Side chains at the interface of a minibinder and a fimbrial protein

A phenylalanine near the C-terminus of the target, a fimbrial protein from Enterobacterales, marked the site where a loop gave way to a strand. A 92-residue minibinder laid its second and third strands along this site, with backbone hydrogen bonds on both sides, and rested its second helix nearby. All structures and outcomes here came from computer prediction, and none was measured.

Target sequence: MRTGTMMMRLFNLALLGLSAAGPGMALAAVENNVHFSGTLVAEPCVIPAGEENVRLEFGTVVDKYLYANQRTHSQPFTIHLTECDPAIAPTLSVTFSGTPSTALPGLLALDAGSGASGVAIGLETQDGKALPLEQISPVTVLVAGENRVTYQAYVQGEPGAIADRSIGHGEFTATANFSLNYE

Starting binder: GEPDYDVIGYGTGTRLPFNPDGTPLPPGSHRYVYRYQLIIAYSVILPSDATEEEIEAAKEEHRRMIAEAKTPEERAQLEAAFRNWLEQLEAQ

Predicted complex (target, then binder):
């Protein structure tokens, strides 16, 4: 189940002002008689079905590379936005959240089921500027229709694990949420 | 109010009257927050003591994965992962 399926997209708006006659509802006849309880929000862009979960696979990370260089090179991932309408909101920024690494504040911790240890996941803008968890990204100006917004991620060894040469081998996973902030 | 027809339909997000750091936006201003996931998977940390035979087998597997990628975005990620791994081996 995707977060998008939580049905925050549409209310059942039986309150459409001139729907067919309800009981005693000459009220609904009208021009100025419709009352709303709540706020409807237009969706500035759409993430295509099946793309709400952006996947990133680092493949193989060599432990000695982390000991020598502290981190891997960054690897890109892209958020695909469609049907964008800049008239609704001309700009987008993104915030990533998740379990922070204790040893590397602002970086994403590995999931608890990971076999590997002693590393965390860093996030960056496309041009390599650090983007800590909970920090809003720089603004992207949207164009009508398709927009592809690219960020990067890398693997960083924890300072203690590097110093002790104690990075744990194995598979790893991690999960972040990202929020689209339109303005 | 009659000119309240500027109704914005519900999207997948939440409308909030404050910045990500919790400070208020100007009165009447809102930002729209949509929640999606970045999933890091199929990643492994290994020692660099693989044999030449094991390295060549892994190269073949990486090439196969790239050839089987289903989207341009997936291919770009796999190509970056492969390039990064090769650089890690060569920099050792």
């Amino acid at each position: 189940m995707r977060t998008g399926t939580m049905m925050m997209r549409l209310f059942n708006l039986a309150l459409l002002g001139l729907s067919a006659a309800g009981p005693g509802m000459a009220l609904a006849a009208v021009e100025n008689n419709v009352h709303f309880s709540g706020t409807l929000v237009a969706e500035p862009c759409v993430i295509p079905a099946g793309e709400e979960n952006v996947r990133l696979e680092f493949g193989t990370v060599v432990d000695k590379y982390l000991y020598a260089n502290q981190r891997t090179h960054s690897q890109p991932f892209t958020i695909h936005l469609t049907e964008c309408d800049p008239a609704i909101a001309p700009t987008l920024s993104v915030t990533f959240s998740g379990t922070p690494s204790t040893a590397l504040p602002g970086l994403l911790a590995l999931d608890a089921g990971s076999g590997a240890s002693g590393v965390a996941i860093g996030l960056e803008t496309q041009d390599g500027k650090a983007l800590p968890l909970e920090q809003i990204s720089p603004v992207t100006v949207l164009v009508a229709g398709e927009n592809r917004v690219t960020y990067q991620a890398y693997v960083q060894g924890e300072p203690g694990a590097i110093a002790d040469r104690s990075i744990g081998h194995g598979e790893f996973t991690a999960t972040a949420n990202f929020s689209l902030n339109y303005e | 109010g009659e000119p309240d027809y500027d109704v914005i339909g519900y999207g997948t997000g939440t409308r909030l009257p404050f910045n990500p750091d919790g400070t208020p936006l100007p009165p009447g201003s809102h930002r729209y927050v949509y929640r999606y996931q970045l999933i890091i998977a199929y990643s492994v940390i290994l020692p660099s003591d693989a044999t030449e035979e094991e390295i060549e087998a892994a190269k073949e597997e990486h090439r196969r994965m790239i050839a089987e990628a289903k989207t341009p975005e997936e291919r770009a990620q796999l190509e970056a992962a492969f390039r990064n791994w090769l650089e890690q081996l060569e920099a050792q």

The first step, Arg35Phe in the binder's second strand, left computed binding about level. The arginine had only grazed target Phe178 and Ser179, while the phenylalanine rested against target Thr5 and Ser179. The closer contact brought no evident benefit, and the starting design was kept.

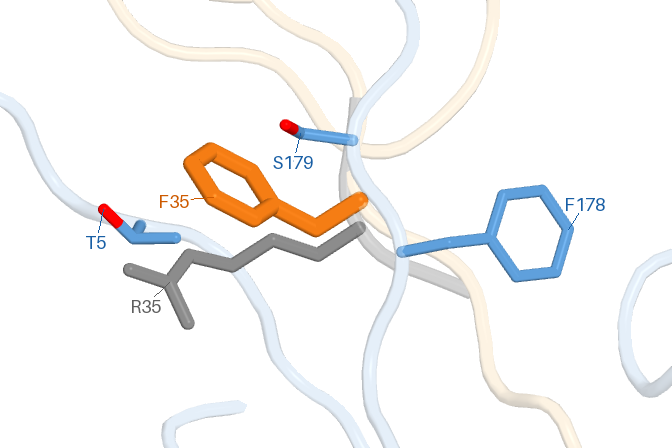
Arg35Phe is shown with the old side chain in gray, the new one in orange, and target Thr5, Phe178 and Ser179 in blue. Throughout, dashed lines are the polar contacts of just the one model drawn; the text goes by what most predictions agree on, which may be fewer bonds.

Met65Arg, in the binder's first helix, was expected to enhance affinity. Methionine had hardly reached target Glu57, but arginine formed a salt bridge with it, a plausible source of the gain. Binder Tyr10, Leu78 and Ala81 also picked up contacts with target Val46, Glu57 and Phe58, respectively. This became the best design so far.

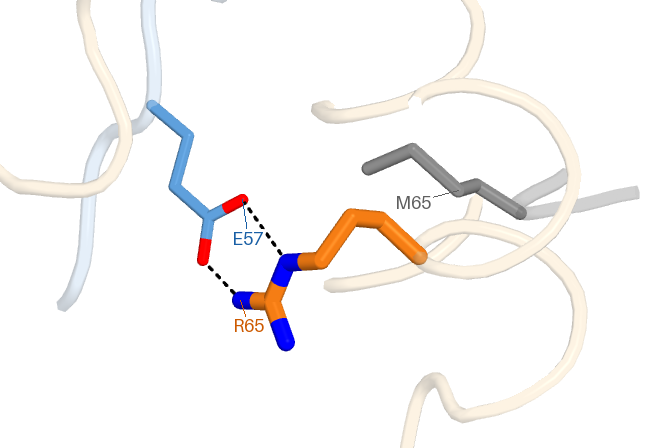
Met65Arg is shown beside target Glu57.

With Tyr10Ser/Ile45Arg, computed binding went down sharply, and the pair was dropped. Binder Tyr10, in a loop, had touched target Val46 and Ile47. Binder Ile45, in the third strand, had nestled among target Asp63, Ala116, Val119, Ile167, His169 and Phe172. The variant could not be placed reliably. A charge in that largely nonpolar pocket was a likely cause, although the two changes were not separated.

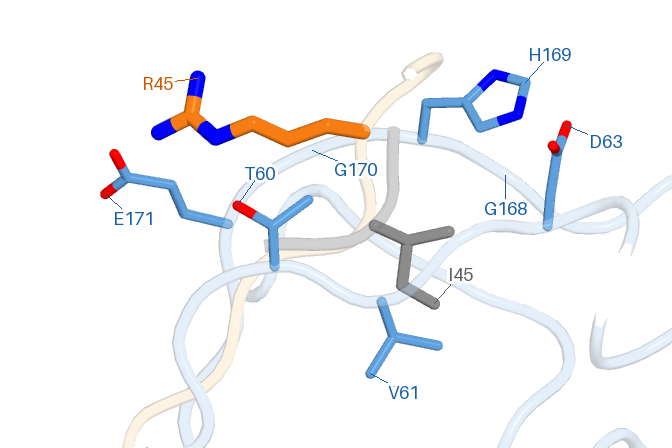
Ile45Arg is shown near target Val61, Asp63, His169 and Gly170.

Pro3Lys/Pro47Arg, both in binder loops, underperformed in silico and was set aside. Position 3 had no lasting target contact in either form, and position 47 lay against target His169 in both. Binder Tyr10 lost its contact with target Val46. The contacts explained little, though removing prolines may have loosened the loops.

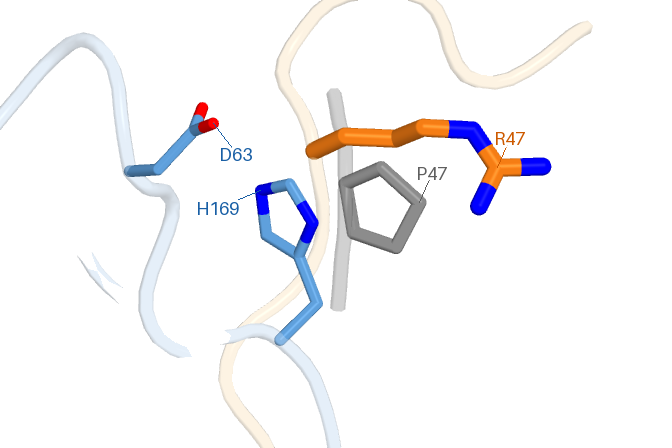
Pro47Arg is shown with target Asp63 and His169.

Gln37Tyr/Val44Arg, in the binder's second and third strands, outperformed the best design so far in silico. Both positions kept their backbone hydrogen bonds. The side chain at 37 shifted from target Thr175 to Asn177. Arg44 gave up contact with target Gly170, added a hydrogen bond to target Thr60 and stayed against target Glu171, whose negative charge may have suited it. Neither change could be credited alone, and both were carried forward.

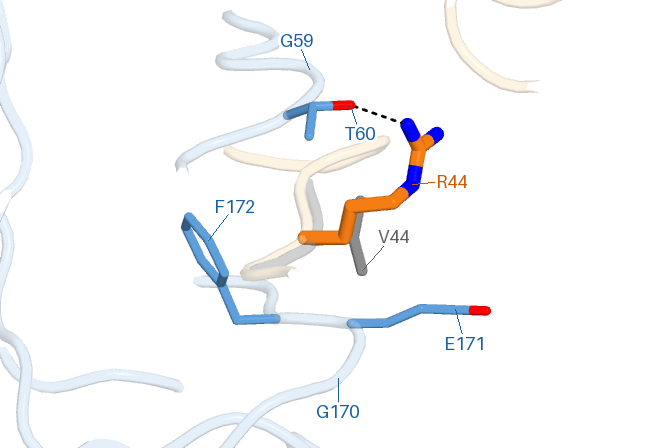
Val44Arg is shown with target Gly59, Thr60, Gly170 and Glu171.

Ile45Leu was expected to reduce affinity and was not kept. Leucine preserved the backbone hydrogen bond to target Gly170 and much of the pocket packing, but traded target Asp63 and His169 for Val61. New contacts elsewhere, from binder Leu38 and Gln92, did not compensate. Since the two side chains are equal in size and both nonpolar, the difference probably lay in shape, or in the preference of beta-branched isoleucine for strands.

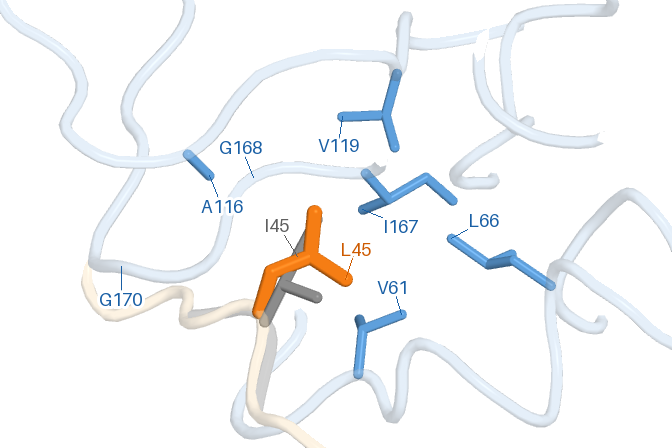
Ile45Leu is shown among target Val61, Ala116, Val119 and Ile167.

Tyr36Phe, in the binder's second strand, made no real difference to computed binding. Either ring sat against target Ile47, Glu52, Phe178 and Leu180, with the same backbone hydrogen bond to Phe178. The hydroxyl appeared dispensable, but tyrosine stayed.

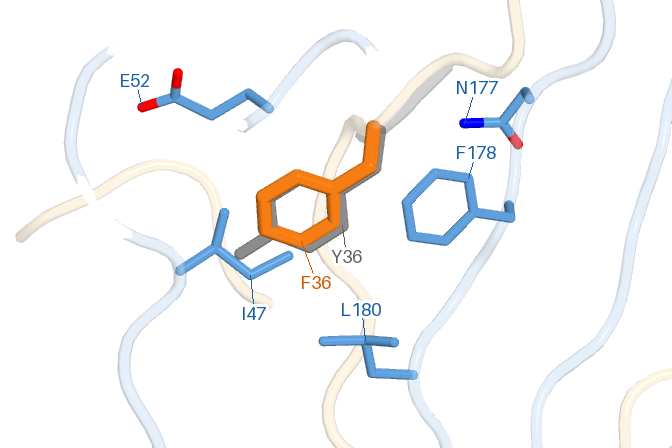
Tyr36Phe is shown with target Ile47, Glu52, Phe178 and Leu180.

Gln88Tyr, in the binder's second helix, performed on a par with the best design so far in silico. Glutamine had touched target Val62 and Tyr65 and hydrogen-bonded to the Val62 backbone. Tyrosine bonded to the backbone of target His73 instead and spread onto target Val61 and Thr72. The wider footprint brought no advantage and was not adopted.

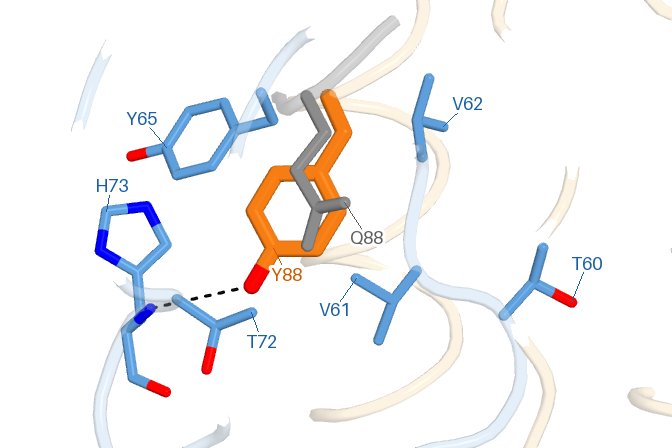
Gln88Tyr is shown with target Val62, Tyr65, Thr72 and His73.

After Tyr10Val, predicted affinity was essentially unchanged, so tyrosine remained. By now this binder loop residue only brushed target Glu43, and valine was similarly peripheral near target Leu40 and Glu43. Binder Arg44 lost its hydrogen bond to target Thr60 at no apparent cost.

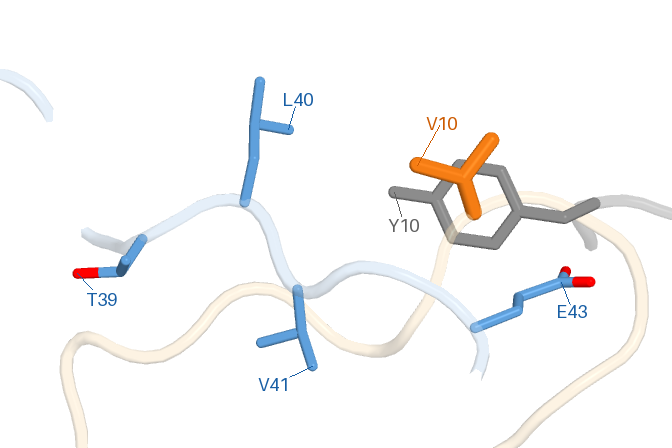
Tyr10Val is shown near target Leu40 and Glu43.

Thr12Leu/Ile40Pro underperformed severely in silico, gave no trustworthy placement and was discarded. In the binder's first strand, Thr12 had hydrogen-bonded to target Glu43. In its second, Ile40 had fitted against target Leu56, Phe58, Ile121, Phe172 and Ala174 while pairing with the Ala174 backbone. Proline lacks an amide hydrogen and distorts strands, which made it the likelier culprit, but the change at 12 may have contributed.

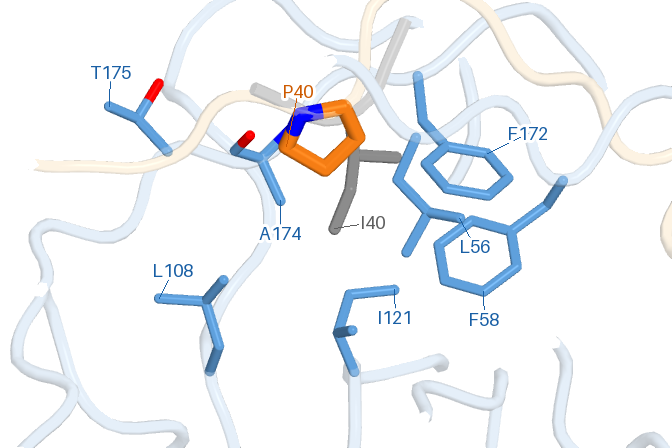
Ile40Pro is shown among target Leu56, Phe58, Ile121, Phe172 and Ala174.

Tyr36Phe/Gln77Asn held computed binding about steady and was not retained. Binder Phe36 kept the tyrosine's contacts except for target Leu180. In the binder's second helix, the shorter Asn77 still touched target Leu56 and hydrogen-bonded to the backbone of target Glu57, so either amide seemed adequate.

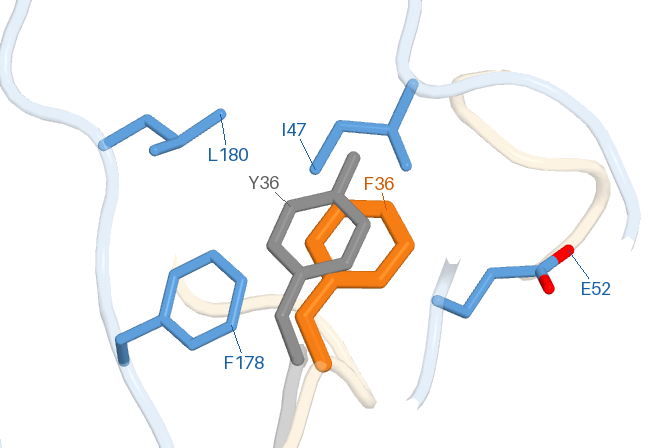
Tyr36Phe is shown beside target Ile47, Glu52, Phe178 and Leu180.

Arg65Lys was expected to leave affinity much as it was. Lysine preserved the salt bridge to target Glu57, suggesting that the earlier gain over methionine reflected positive charge more than anything peculiar to arginine. The binder kept Arg65.

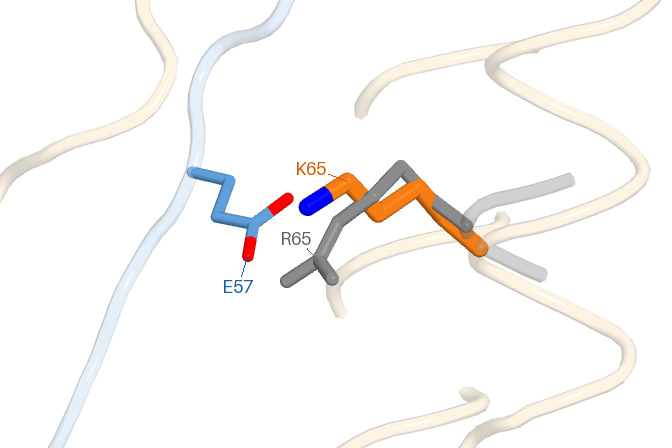
Arg65Lys is shown beside target Glu57.

Ile45Asn sent computed binding steeply down and was rejected. No dependable arrangement of the complex emerged, so the new contacts were unknown. Asparagine is close to isoleucine in size, but its polar amide presumably suited target Ala116, Val119, Ile167 and Phe172 poorly. This step showed that a change at binder position 45 alone could undo the modelled complex.

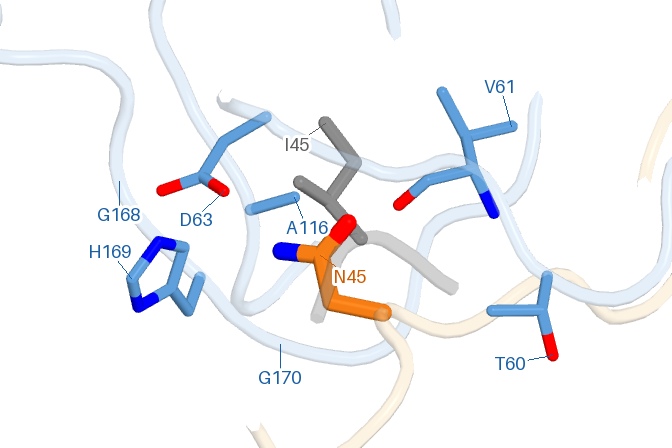
Ile45Asn is shown near target Val61, Asp63, Ala116 and His169.

Ser43Leu, in the binder's third strand, was expected to reduce affinity greatly. Serine had tucked against target Phe58 and Phe172, bonding to the backbone of the former through its hydroxyl and of the latter through its own backbone. Leucine touched only target Gly59. Binder Tyr37, Ile40 and Tyr42 also lost interactions, despite new backbone pairing at binder Tyr32 and Tyr34. The spot was probably too tight for a bulky side chain with no hydroxyl, and serine stayed.

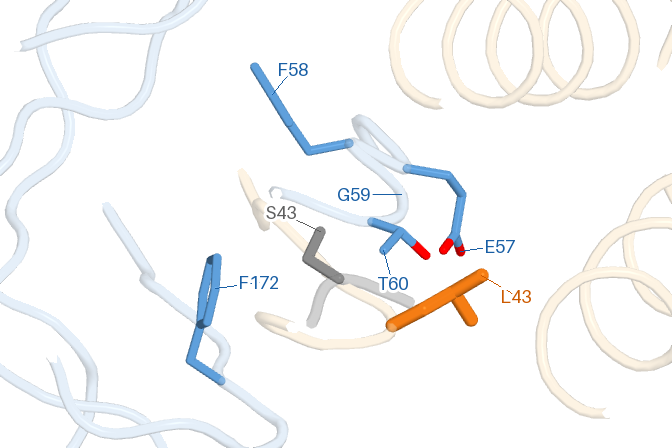
Ser43Leu is shown with target Phe58, Gly59 and Phe172.

Leu46Phe, further along that strand, roughly matched the best design so far in silico and was not taken up. Both residues leaned on target Thr60 and paired with the backbone of target Val61 and Asp63, so the larger ring apparently added little.

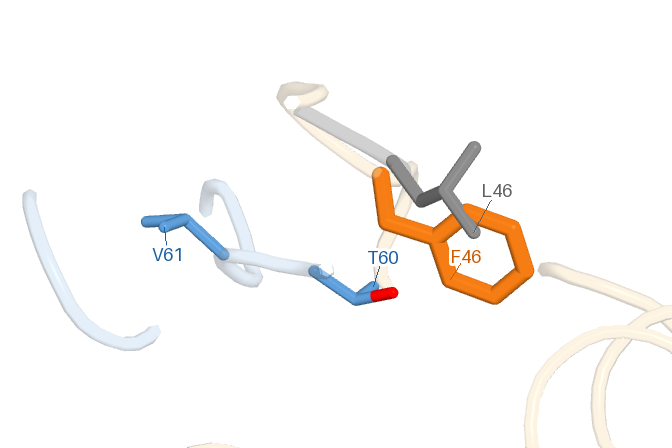
Leu46Phe is shown with target Thr60 and Val61.

With Trp85Phe, in the binder's second helix, computed binding went up by a large margin. Tryptophan had rested on target Thr60, whereas phenylalanine reached target Val62 as well. Binder Leu38, Ala58 and Gln92 gained contacts with target Phe96, Thr60 and Lys64, respectively, although binder Arg44 lost its hydrogen bond to Thr60. The smaller ring may have let the helices settle closer to the target. This became the best design so far.

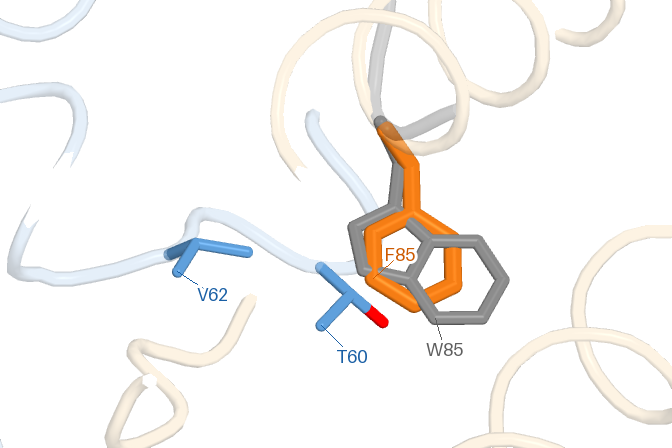
Trp85Phe is shown with target Thr60 and Val62.

Val7Phe/Ala58Gly produced no clear shift in predicted affinity and was left out. Binder loop position 7 made no persistent target contact with either side chain. In the first helix, glycine gave up most of the alanine's contact with target Thr60, while binder Arg44 regained its hydrogen bond to that residue.

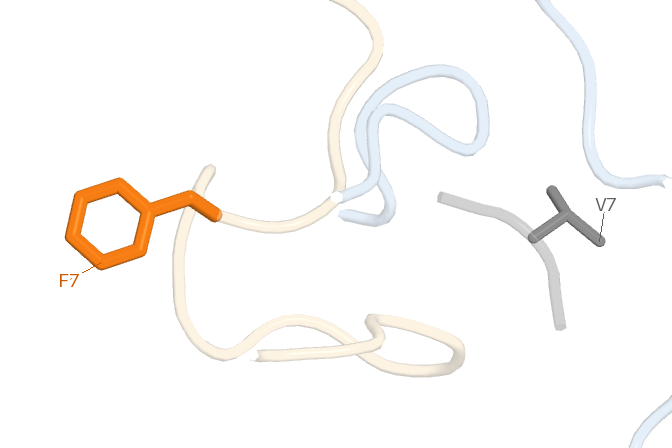
Val7Phe is shown with the old binder overlaid on the new pose and no target residue near enough to draw.

The best design overall carried Gln37Tyr/Val44Arg/Met65Arg/Trp85Phe. It far outperformed the start in silico, and its interface was predicted with confidence.

Final binder: GEPDYDVIGYGTGTRLPFNPDGTPLPPGSHRYVYRYYLIIAYSRILPSDATEEEIEAAKEEHRRRIAEAKTPEERAQLEAAFRNFLEQLEAQ

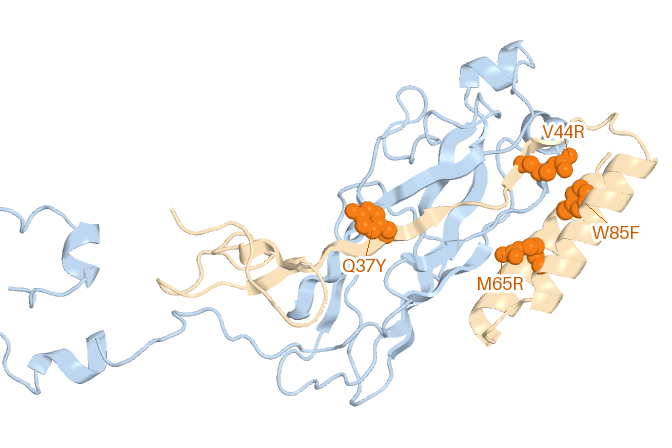
The final complex is shown with the target in pale blue, the binder in pale orange and the side chains that differ from the start as orange spheres.

For this target, the predictions favored a binder whose residues 36 to 46 paired with the target backbone on both sides, with an aromatic ring at 36 and nonpolar side chains at 38 and 40. They preferred a small serine at 43, beside target Phe58 and Phe172, and isoleucine at 45, where even leucine fell short. Tyrosine at 37 and arginine at 44 were favored as a pair. On the binder's helices, they rewarded a positive charge at 65, facing target Glu57, and phenylalanine over tryptophan at 85, against target Thr60 and Val62. Larger aromatic side chains at binder positions 35, 46 and 88 were tolerated without benefit. The predictions argued against polar residues at 45 and bulk at 43 and, less certainly because the changes came in pairs, against putting proline at 40 or removing the loop prolines at 3 and 47.